The binder covers a largely nonpolar surface on flavodoxin from Flavonifractor plautii, made up of an exposed strand edge, the helix beside it, and a proline-rich loop leading into the C-terminal helix.

Target sequence: MHRCTTALYFSPTGGTRTYVRAVAAAMPHMGGEVDLTRPEERRKVHMFGADDVVVLGVPVYYGRVPEVPGLLDGLQGEETPAVLLAVYGNRLIDDALAELSDLCAARGFRPLAAGAFVAPHTFSAKVAMGRPNAGDLAAAAELGRRAAEKLSGPVRWRPSILPRPVRPTVRSASAAWPVSGLARRAADGWKAPPLPLQRLIWRRH

Starting binder, a 71-residue minibinder: SLFFFMRFEDPDEKIEIFYKKVDGVNTWLVRIYEKPKSEKIARELIKEFRDAGYDIKVEDKGKYIDIYVPV

Predicted complex (target, then binder):
Amino acid sequence: MHRCTTALYFSPTGGTRTYVRAVAAAMPHMGGEVDLTRPEERRKVHMFGADDVVVLGVPVYYGRVPEVPGLLDGLQGEETPAVLLAVYGNRLIDDALAELSDLCAARGFRPLAAGAFVAPHTFSAKVAMGRPNAGDLAAAAELGRRAAEKLSGPVRWRPSILPRPVRPTVRSASAAWPVSGLARRAADGWKAPPLPLQRLIWRRH
Amino acid sequence: SLFFFMRFEDPDEKIEIFYKKVDGVNTWLVRIYEKPKSEKIARELIKEFRDAGYDIKVEDKGKYIDIYVPV
Repeated sequence: MHRCTTALYFSPTGGTRTYVRAVAAAMPHMGGEVDLTRPEERRKVHMFGADDVVVLGVPVYYGRVPEVPGLLDGLQGEETPAVLLAVYGNRLIDDALAELSDLCAARGFRPLAAGAFVAPHTFSAKVAMGRPNAGDLAAAAELGRRAAEKLSGPVRWRPSILPRPVRPTVRSASAAWPVSGLARRAADGWKAPPLPLQRLIWRRH
Repeated sequence: SLFFFMRFEDPDEKIEIFYKKVDGVNTWLVRIYEKPKSEKIARELIKEFRDAGYDIKVEDKGKYIDIYVPV
């Protein structure tokens, strides 16, 4: 059984693309790329099966996934494993990875790993000058290797035995993704970093 | 379970942060590499965790120190 890895990115300045490529290169059987920066690619339907894996990266705008029309609309998975990247400039990623994870799960992907990386933003080009550097790309490759290890774990022929989360339809672009309305449980394993760790991260911005 | 990874690096410090399961428990792992500021960073962070009541584990691996924070 041979997995094909597809790189998916929205990358107006190229930094996100660079990280996504570094992660995907550390994963099995690089199969292709989809540049979601291009509107024509966002309008296409891109189908992925359970035997595929995707590496999906987005920049963080105002602590969120970019509010770009149809950003993920063309992406359709079928219990497809996903490695998620948030690329930030001068602010911590807040809820962006949780948002990206929820959006991908709603489209049939199964997030299995995630990472945060630094690169210049369009409005903050002076911040994070020289990034990604070689150390940053080595960190991205490490994420890819660890994700590949999880893919080869003792998962049996029925990996979707647990039902996928059911989400209510979220209306309005200004609506938050409320935790109170979700079937998502603490078993998803995402918790904010402890305050001492949050302070450590803050001091480095 | 979701794996998370983040790195900070400059001439005076190198710090990696992971979120993963360790022995079945969701854990934040802070890896502090040997750099000019490393002892100060590690000492201050350990103190902050202990003052906040976390039951941390610290391992000195020579080239880096690992701080485990189960959650």

Every structure and outcome here is computed, and none has been checked by experiment. Mutations are always in the binder, and each mutant is compared with its parent, the best design up to that point.

Binder L2 lies against target P111, L112, A113, A114 and W190, while binder I17 meets target L197 and I201. Is L2->K + I17->V predicted to bind more tightly or more loosely than the parent?

Prediction: More loosely, with no reliable placement on the target. Lysine brings charge to a nonpolar patch and valine shortens a hydrophobic contact, so either could be responsible.

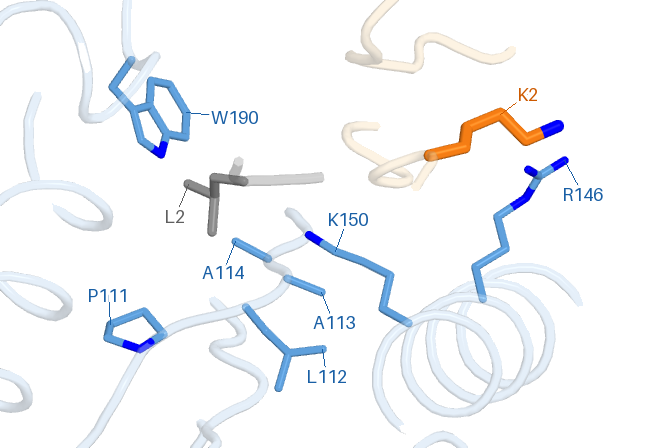
L2->K overlaid on the parent's pose near target P111, A113 and W190, with the old side chain gray, the new one orange and target residues blue. In every panel, a dashed line is a polar contact in that particular model; the text follows the consensus of the predictions, so the two can differ.

Binder E48 touches target P196 and forms a salt bridge with R203. Would changing it along with the same two hydrophobic residues, in L2->M + I17->P + E48->Y, leave predicted binding unaffected?

Prediction: No, binding drops, and the complex is uncertain. Proline probably disrupts the binder's second strand, and tyrosine gives up the charge pairing. Methionine cannot be judged separately.

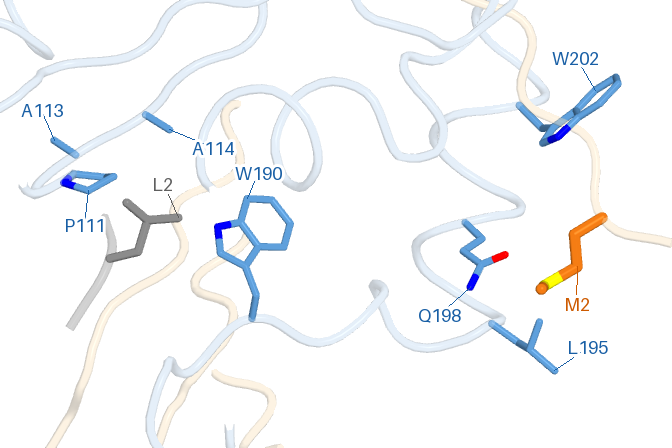
L2->M overlaid on the parent's pose near target P111, A114 and W190.

Binder F8 rests on target I201 and R204, while E9 only grazes target G135, and Y19 brushes target G189, W190 and K191. What is the predicted consequence of F8->A + E9->L + Y19->F?

Prediction: Reduced binding, without a dependable pose. Losing the F8 ring is the likeliest cause, since the other two residues make little contact.

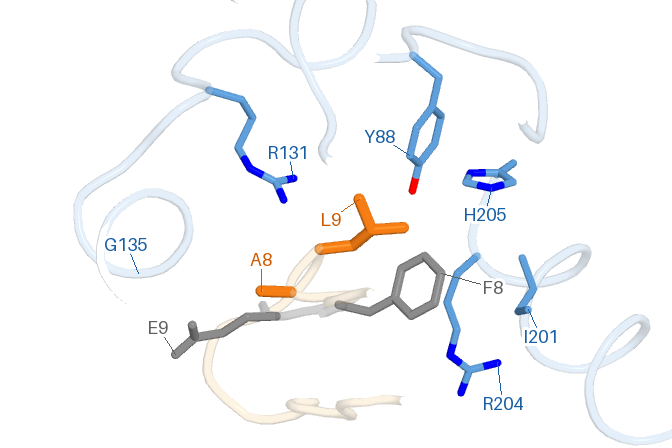
E9->L and F8->A overlaid on the parent's pose near target G135, I201 and R204.

Binder M6 reaches target Y88, A116 and I201, F18 skims target R146, and W28 spreads over target A192, P193, P194 and L197. If we make M6->A + F18->Y + W28->F, do we lose predicted affinity?

Prediction: Yes, affinity falls, and no clear binding mode emerges. Shrinking both M6 and W28 plausibly leaves nonpolar target surface uncovered.

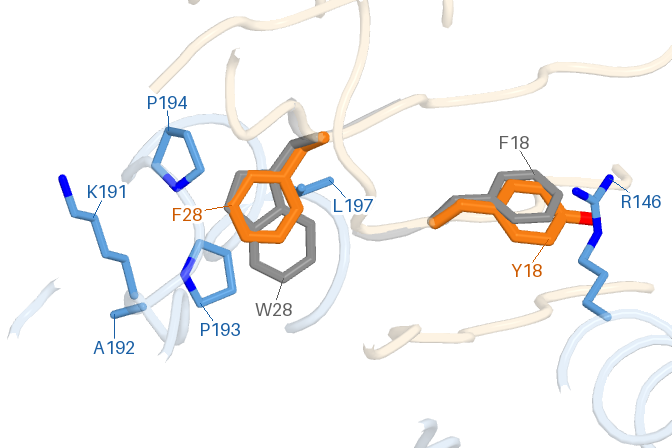
W28->F and F18->Y overlaid on the parent's pose near target R146, P193 and P194.

Binder Y54 leans on target P194, while L2 and Y19 flank target W190, the latter only lightly. Does L2->K + Y19->H + Y54->G reduce predicted affinity?

Prediction: Yes, it does, and the binder's position becomes uncertain. Lysine may again be unwelcome, though glycine also removes a ring from the target's proline.

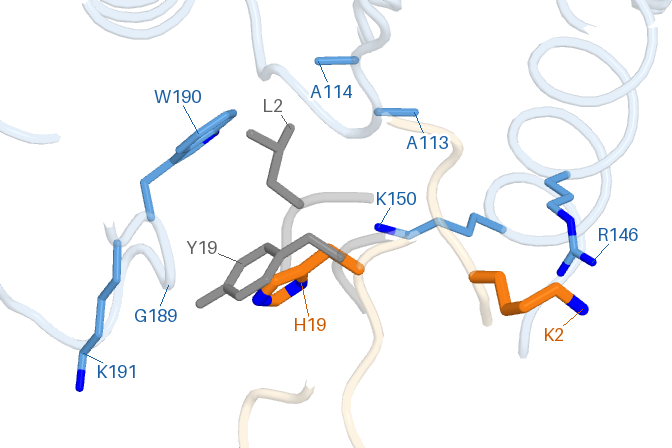
L2->K and Y19->H overlaid on the parent's pose near target A113, G189 and W190.

Recall that binder L2 meets the target's strand edge, E9 lies at the fringe by target G135, and W28 covers the target's proline-rich loop. Is L2->W + E9->A + W28->F a tighter or looser predicted binder?

Prediction: Looser, with no trustworthy pose. Tryptophan may be too bulky at position 2, or phenylalanine too small at position 28.

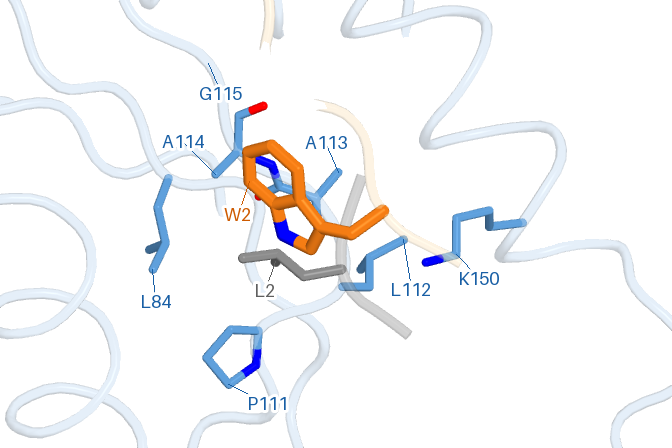
L2->W overlaid on the parent's pose near target P111, L112 and A113.

Binder E13 lies along target R204 and pairs with its charge, while F49 contacts target P194 and P196. Is predicted binding indifferent to E13->P + F49->L?

Prediction: No, binding drops, and the complex is poorly defined. Proline removes the salt bridge and a backbone NH from a strand, which makes it the stronger suspect.

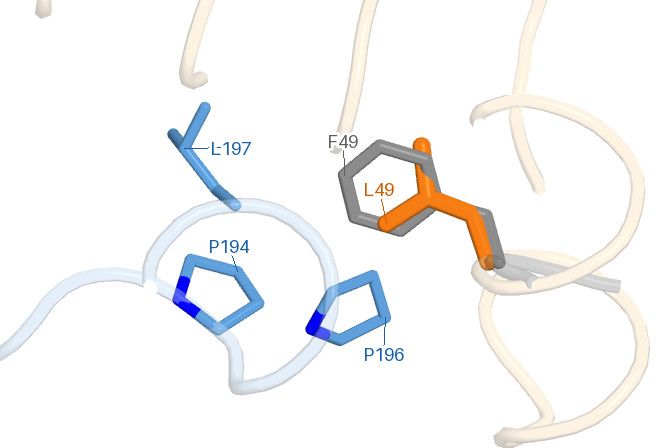
F49->L overlaid on the parent's pose near target P194, P196 and L197.

The backbone of binder S1 hydrogen-bonds to target K150, next to the nonpolar patch that holds L2. How does S1->I + L2->K affect predicted binding?

Prediction: Binding is reduced, and no convincing pose is found. Isoleucine could in principle keep a backbone bond, so suspicion falls on lysine, now present in three rejected mutants. The starting design remains the parent.

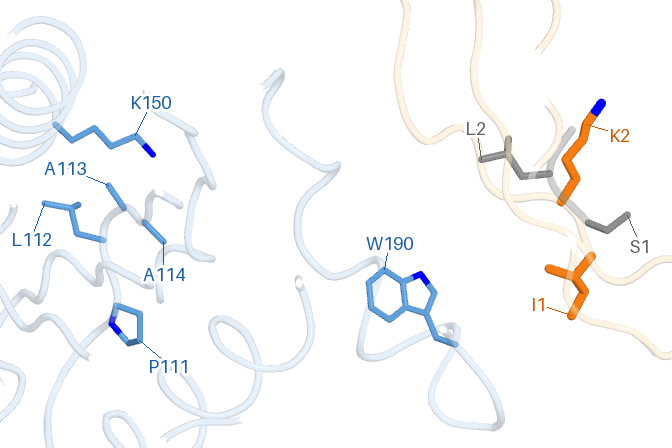
L2->K and S1->I beside target A113, K150 and W190.

Binder K37 has no steady target contact, whereas L2 touches target P111 through A114 and W190. If we make L2->F + K37->N, is predicted affinity lost?

Prediction: No, we gain it, and both mutations are carried forward. F2 meets the same target residues, and N37 still has no lasting contact. Elsewhere, binder F3 picks up target A147, and binder F49 gains target L197 while V30 loses it. The phenyl ring probably fills the patch better than leucine, although it is not tested alone.

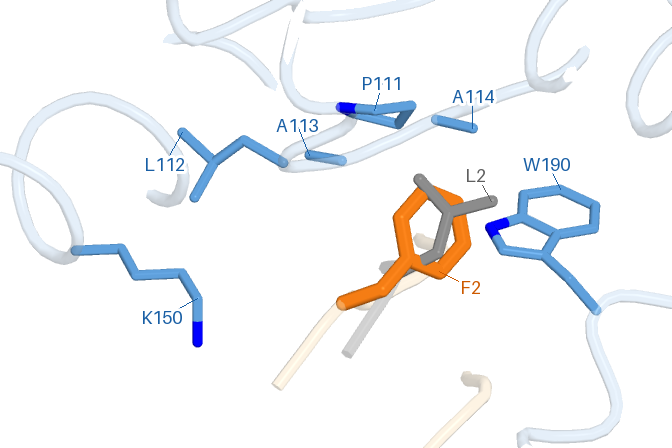
L2->F beside target P111, A113, A114 and W190.

In this parent, binder F5 makes a backbone hydrogen bond with target A114 and lies against E142, L143 and R146. Binder Y19 hydrogen-bonds to the backbone of target G189, and V71 grazes target P194. Does F5->Y + Y19->F + V71->I lower predicted affinity?

Prediction: No, it raises it, and this mutant becomes the parent. Y5 keeps the same contacts, F19 trades its hydrogen bond for contact with target W190, and I71 reaches target K191. Added nonpolar contact along the loop may help, and a hydroxyl may suit the charged surroundings of Y5. The earlier setback involving Y19->F therefore more likely came from its companions.

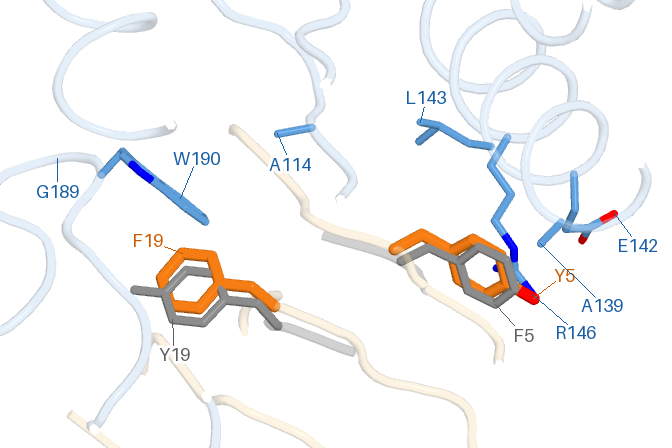
F5->Y and Y19->F beside target E142, R146, G189 and W190.

Binder F4 sits among target L97, A114, G115, A116 and W190, and S1 still bonds to target K150. Is S1->E + F4->L expected to bind more tightly or more loosely?

Prediction: Far more loosely, with no reliable pose. Leucine may fail to fill the space that the ring occupies, though a cost from glutamate cannot be excluded.

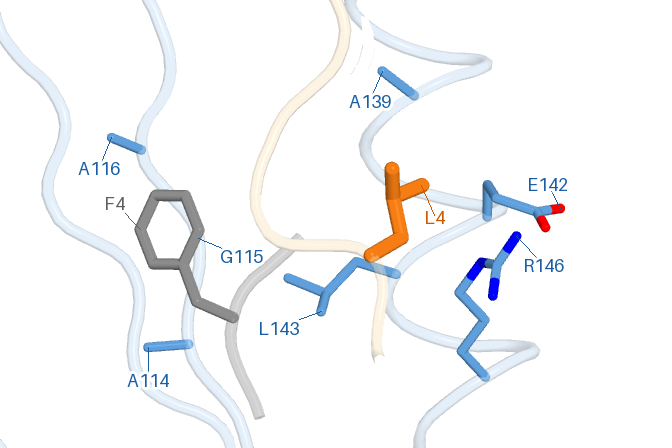
F4->L overlaid on the parent's pose near target A114, G115 and A116.

Binder S1 bonds to target K150, F2 covers the patch by target W190, and E13 pairs with target R204. Would S1->E + F2->V + E13->L leave predicted binding as it is?

Prediction: No, binding drops sharply, and the placement is uncertain. Valine offers much less surface than phenylalanine, and leucine cannot form the salt bridge, so the losses may add up.

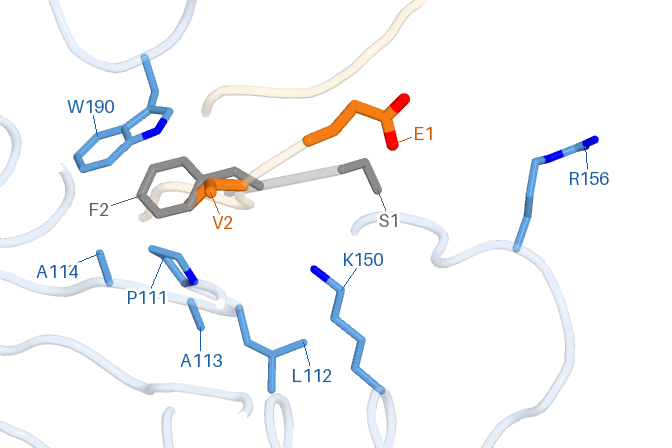
F2->V and S1->E beside target P111, K150 and W190.

Binder F4 lies over the target's strand, I17 against target L197 and I201, and Y54 on target P194. What does F4->R + I17->V + Y54->L do to predicted binding?

Prediction: It greatly reduces binding, leaving no credible pose. Arginine puts a charge in a hydrophobic site, and the other two mutations trim side chains. Both replacements tried for F4 remove its ring, and both accompany large losses.

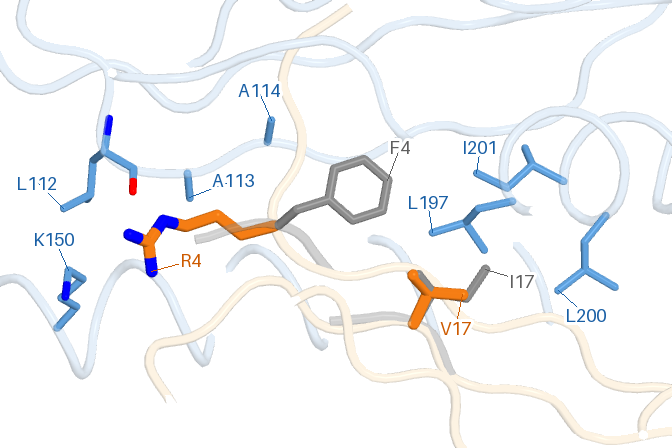
F4->R and I17->V overlaid on the parent's pose near target A114, L197 and I201.

On the binder's helix, L45 touches target P196 and L200, and F49 touches target P194, P196 and L197. Binder D60 has no steady target contact. If we make L45->Y + F49->L + D60->K, do we lose predicted affinity?

Prediction: No, we gain a great deal, and all three mutations are kept. Y45 spans target P196, L197 and L200, while L49 retains only P196. Binder W28 regains target A192, and K60 makes no lasting contact. Moving the ring one helical turn may seat the helix better, though no mutation is isolated. F49->L is evidently acceptable in this setting, which fits E13->P being the earlier problem.

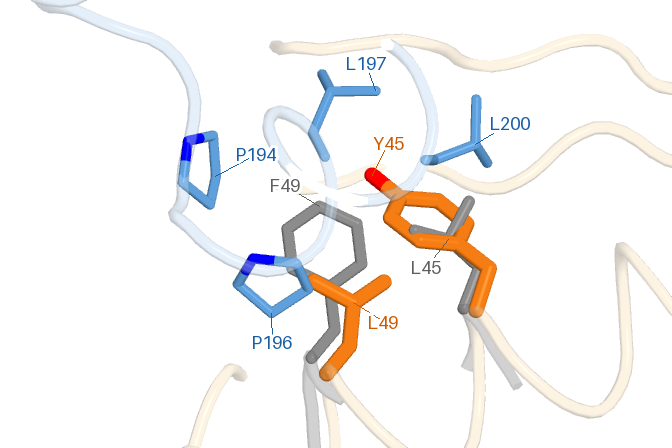
L45->Y and F49->L beside target P194, P196, L197 and L200.

Binder F3 makes backbone hydrogen bonds with target L112 and A114, and contacts A113, L143, R146, A147 and K150. Binder M6 meets target Y88, A116 and I201, and F8 meets target I201 and R204. Does F3->E + M6->W + F8->Y reduce predicted affinity?

Prediction: Yes, severely, and no dependable pose remains. Despite the nearby positive charges, glutamate probably cannot replace the ring's broad contact, and tryptophan may crowd position 6.

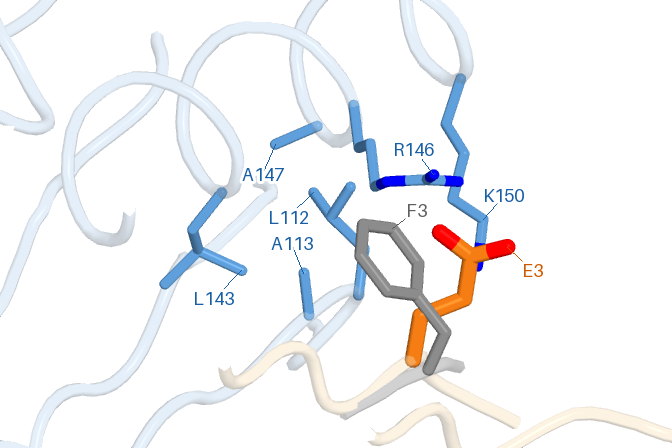
F3->E overlaid on the parent's pose near target L143, R146 and K150.

The best design thus carries L2->F + F5->Y + Y19->F + K37->N + L45->Y + F49->L + D60->K + V71->I. It is predicted to bind far better than the start, with a confidently modelled interface.

Final binder: SFFFYMRFEDPDEKIEIFFKKVDGVNTWLVRIYEKPNSEKIAREYIKELRDAGYDIKVEKKGKYIDIYVPI

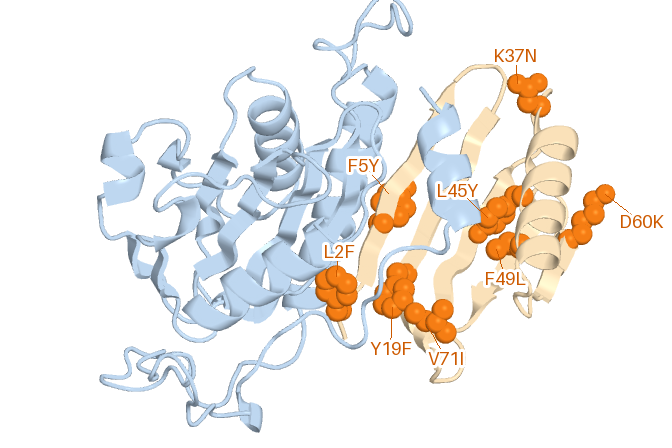
The final complex, with the target pale blue, the binder pale orange and side chains that differ from the start shown as orange spheres.

The predictions favor a binder strand that pairs with the target's backbone at L112 and A114, carrying phenylalanines at binder positions 2, 3 and 4, an aromatic residue at 5, methionine at 6 and phenylalanine at 8. Over the target's proline-rich loop and last helix, they favor broad hydrophobic cover from binder I17, F19, W28, Y45 and Y54, with the smaller leucine at 49. At the rim, binder E13 pairs with target R204, and E44 and E48 with target R203.

Because mutations come in groups, these preferences are inferences. The predictions argue against charges at binder positions 2 to 4, prolines in the strands, smaller side chains at the main hydrophobic contacts, tryptophan at 2 or 6, and giving up the rim's salt bridges.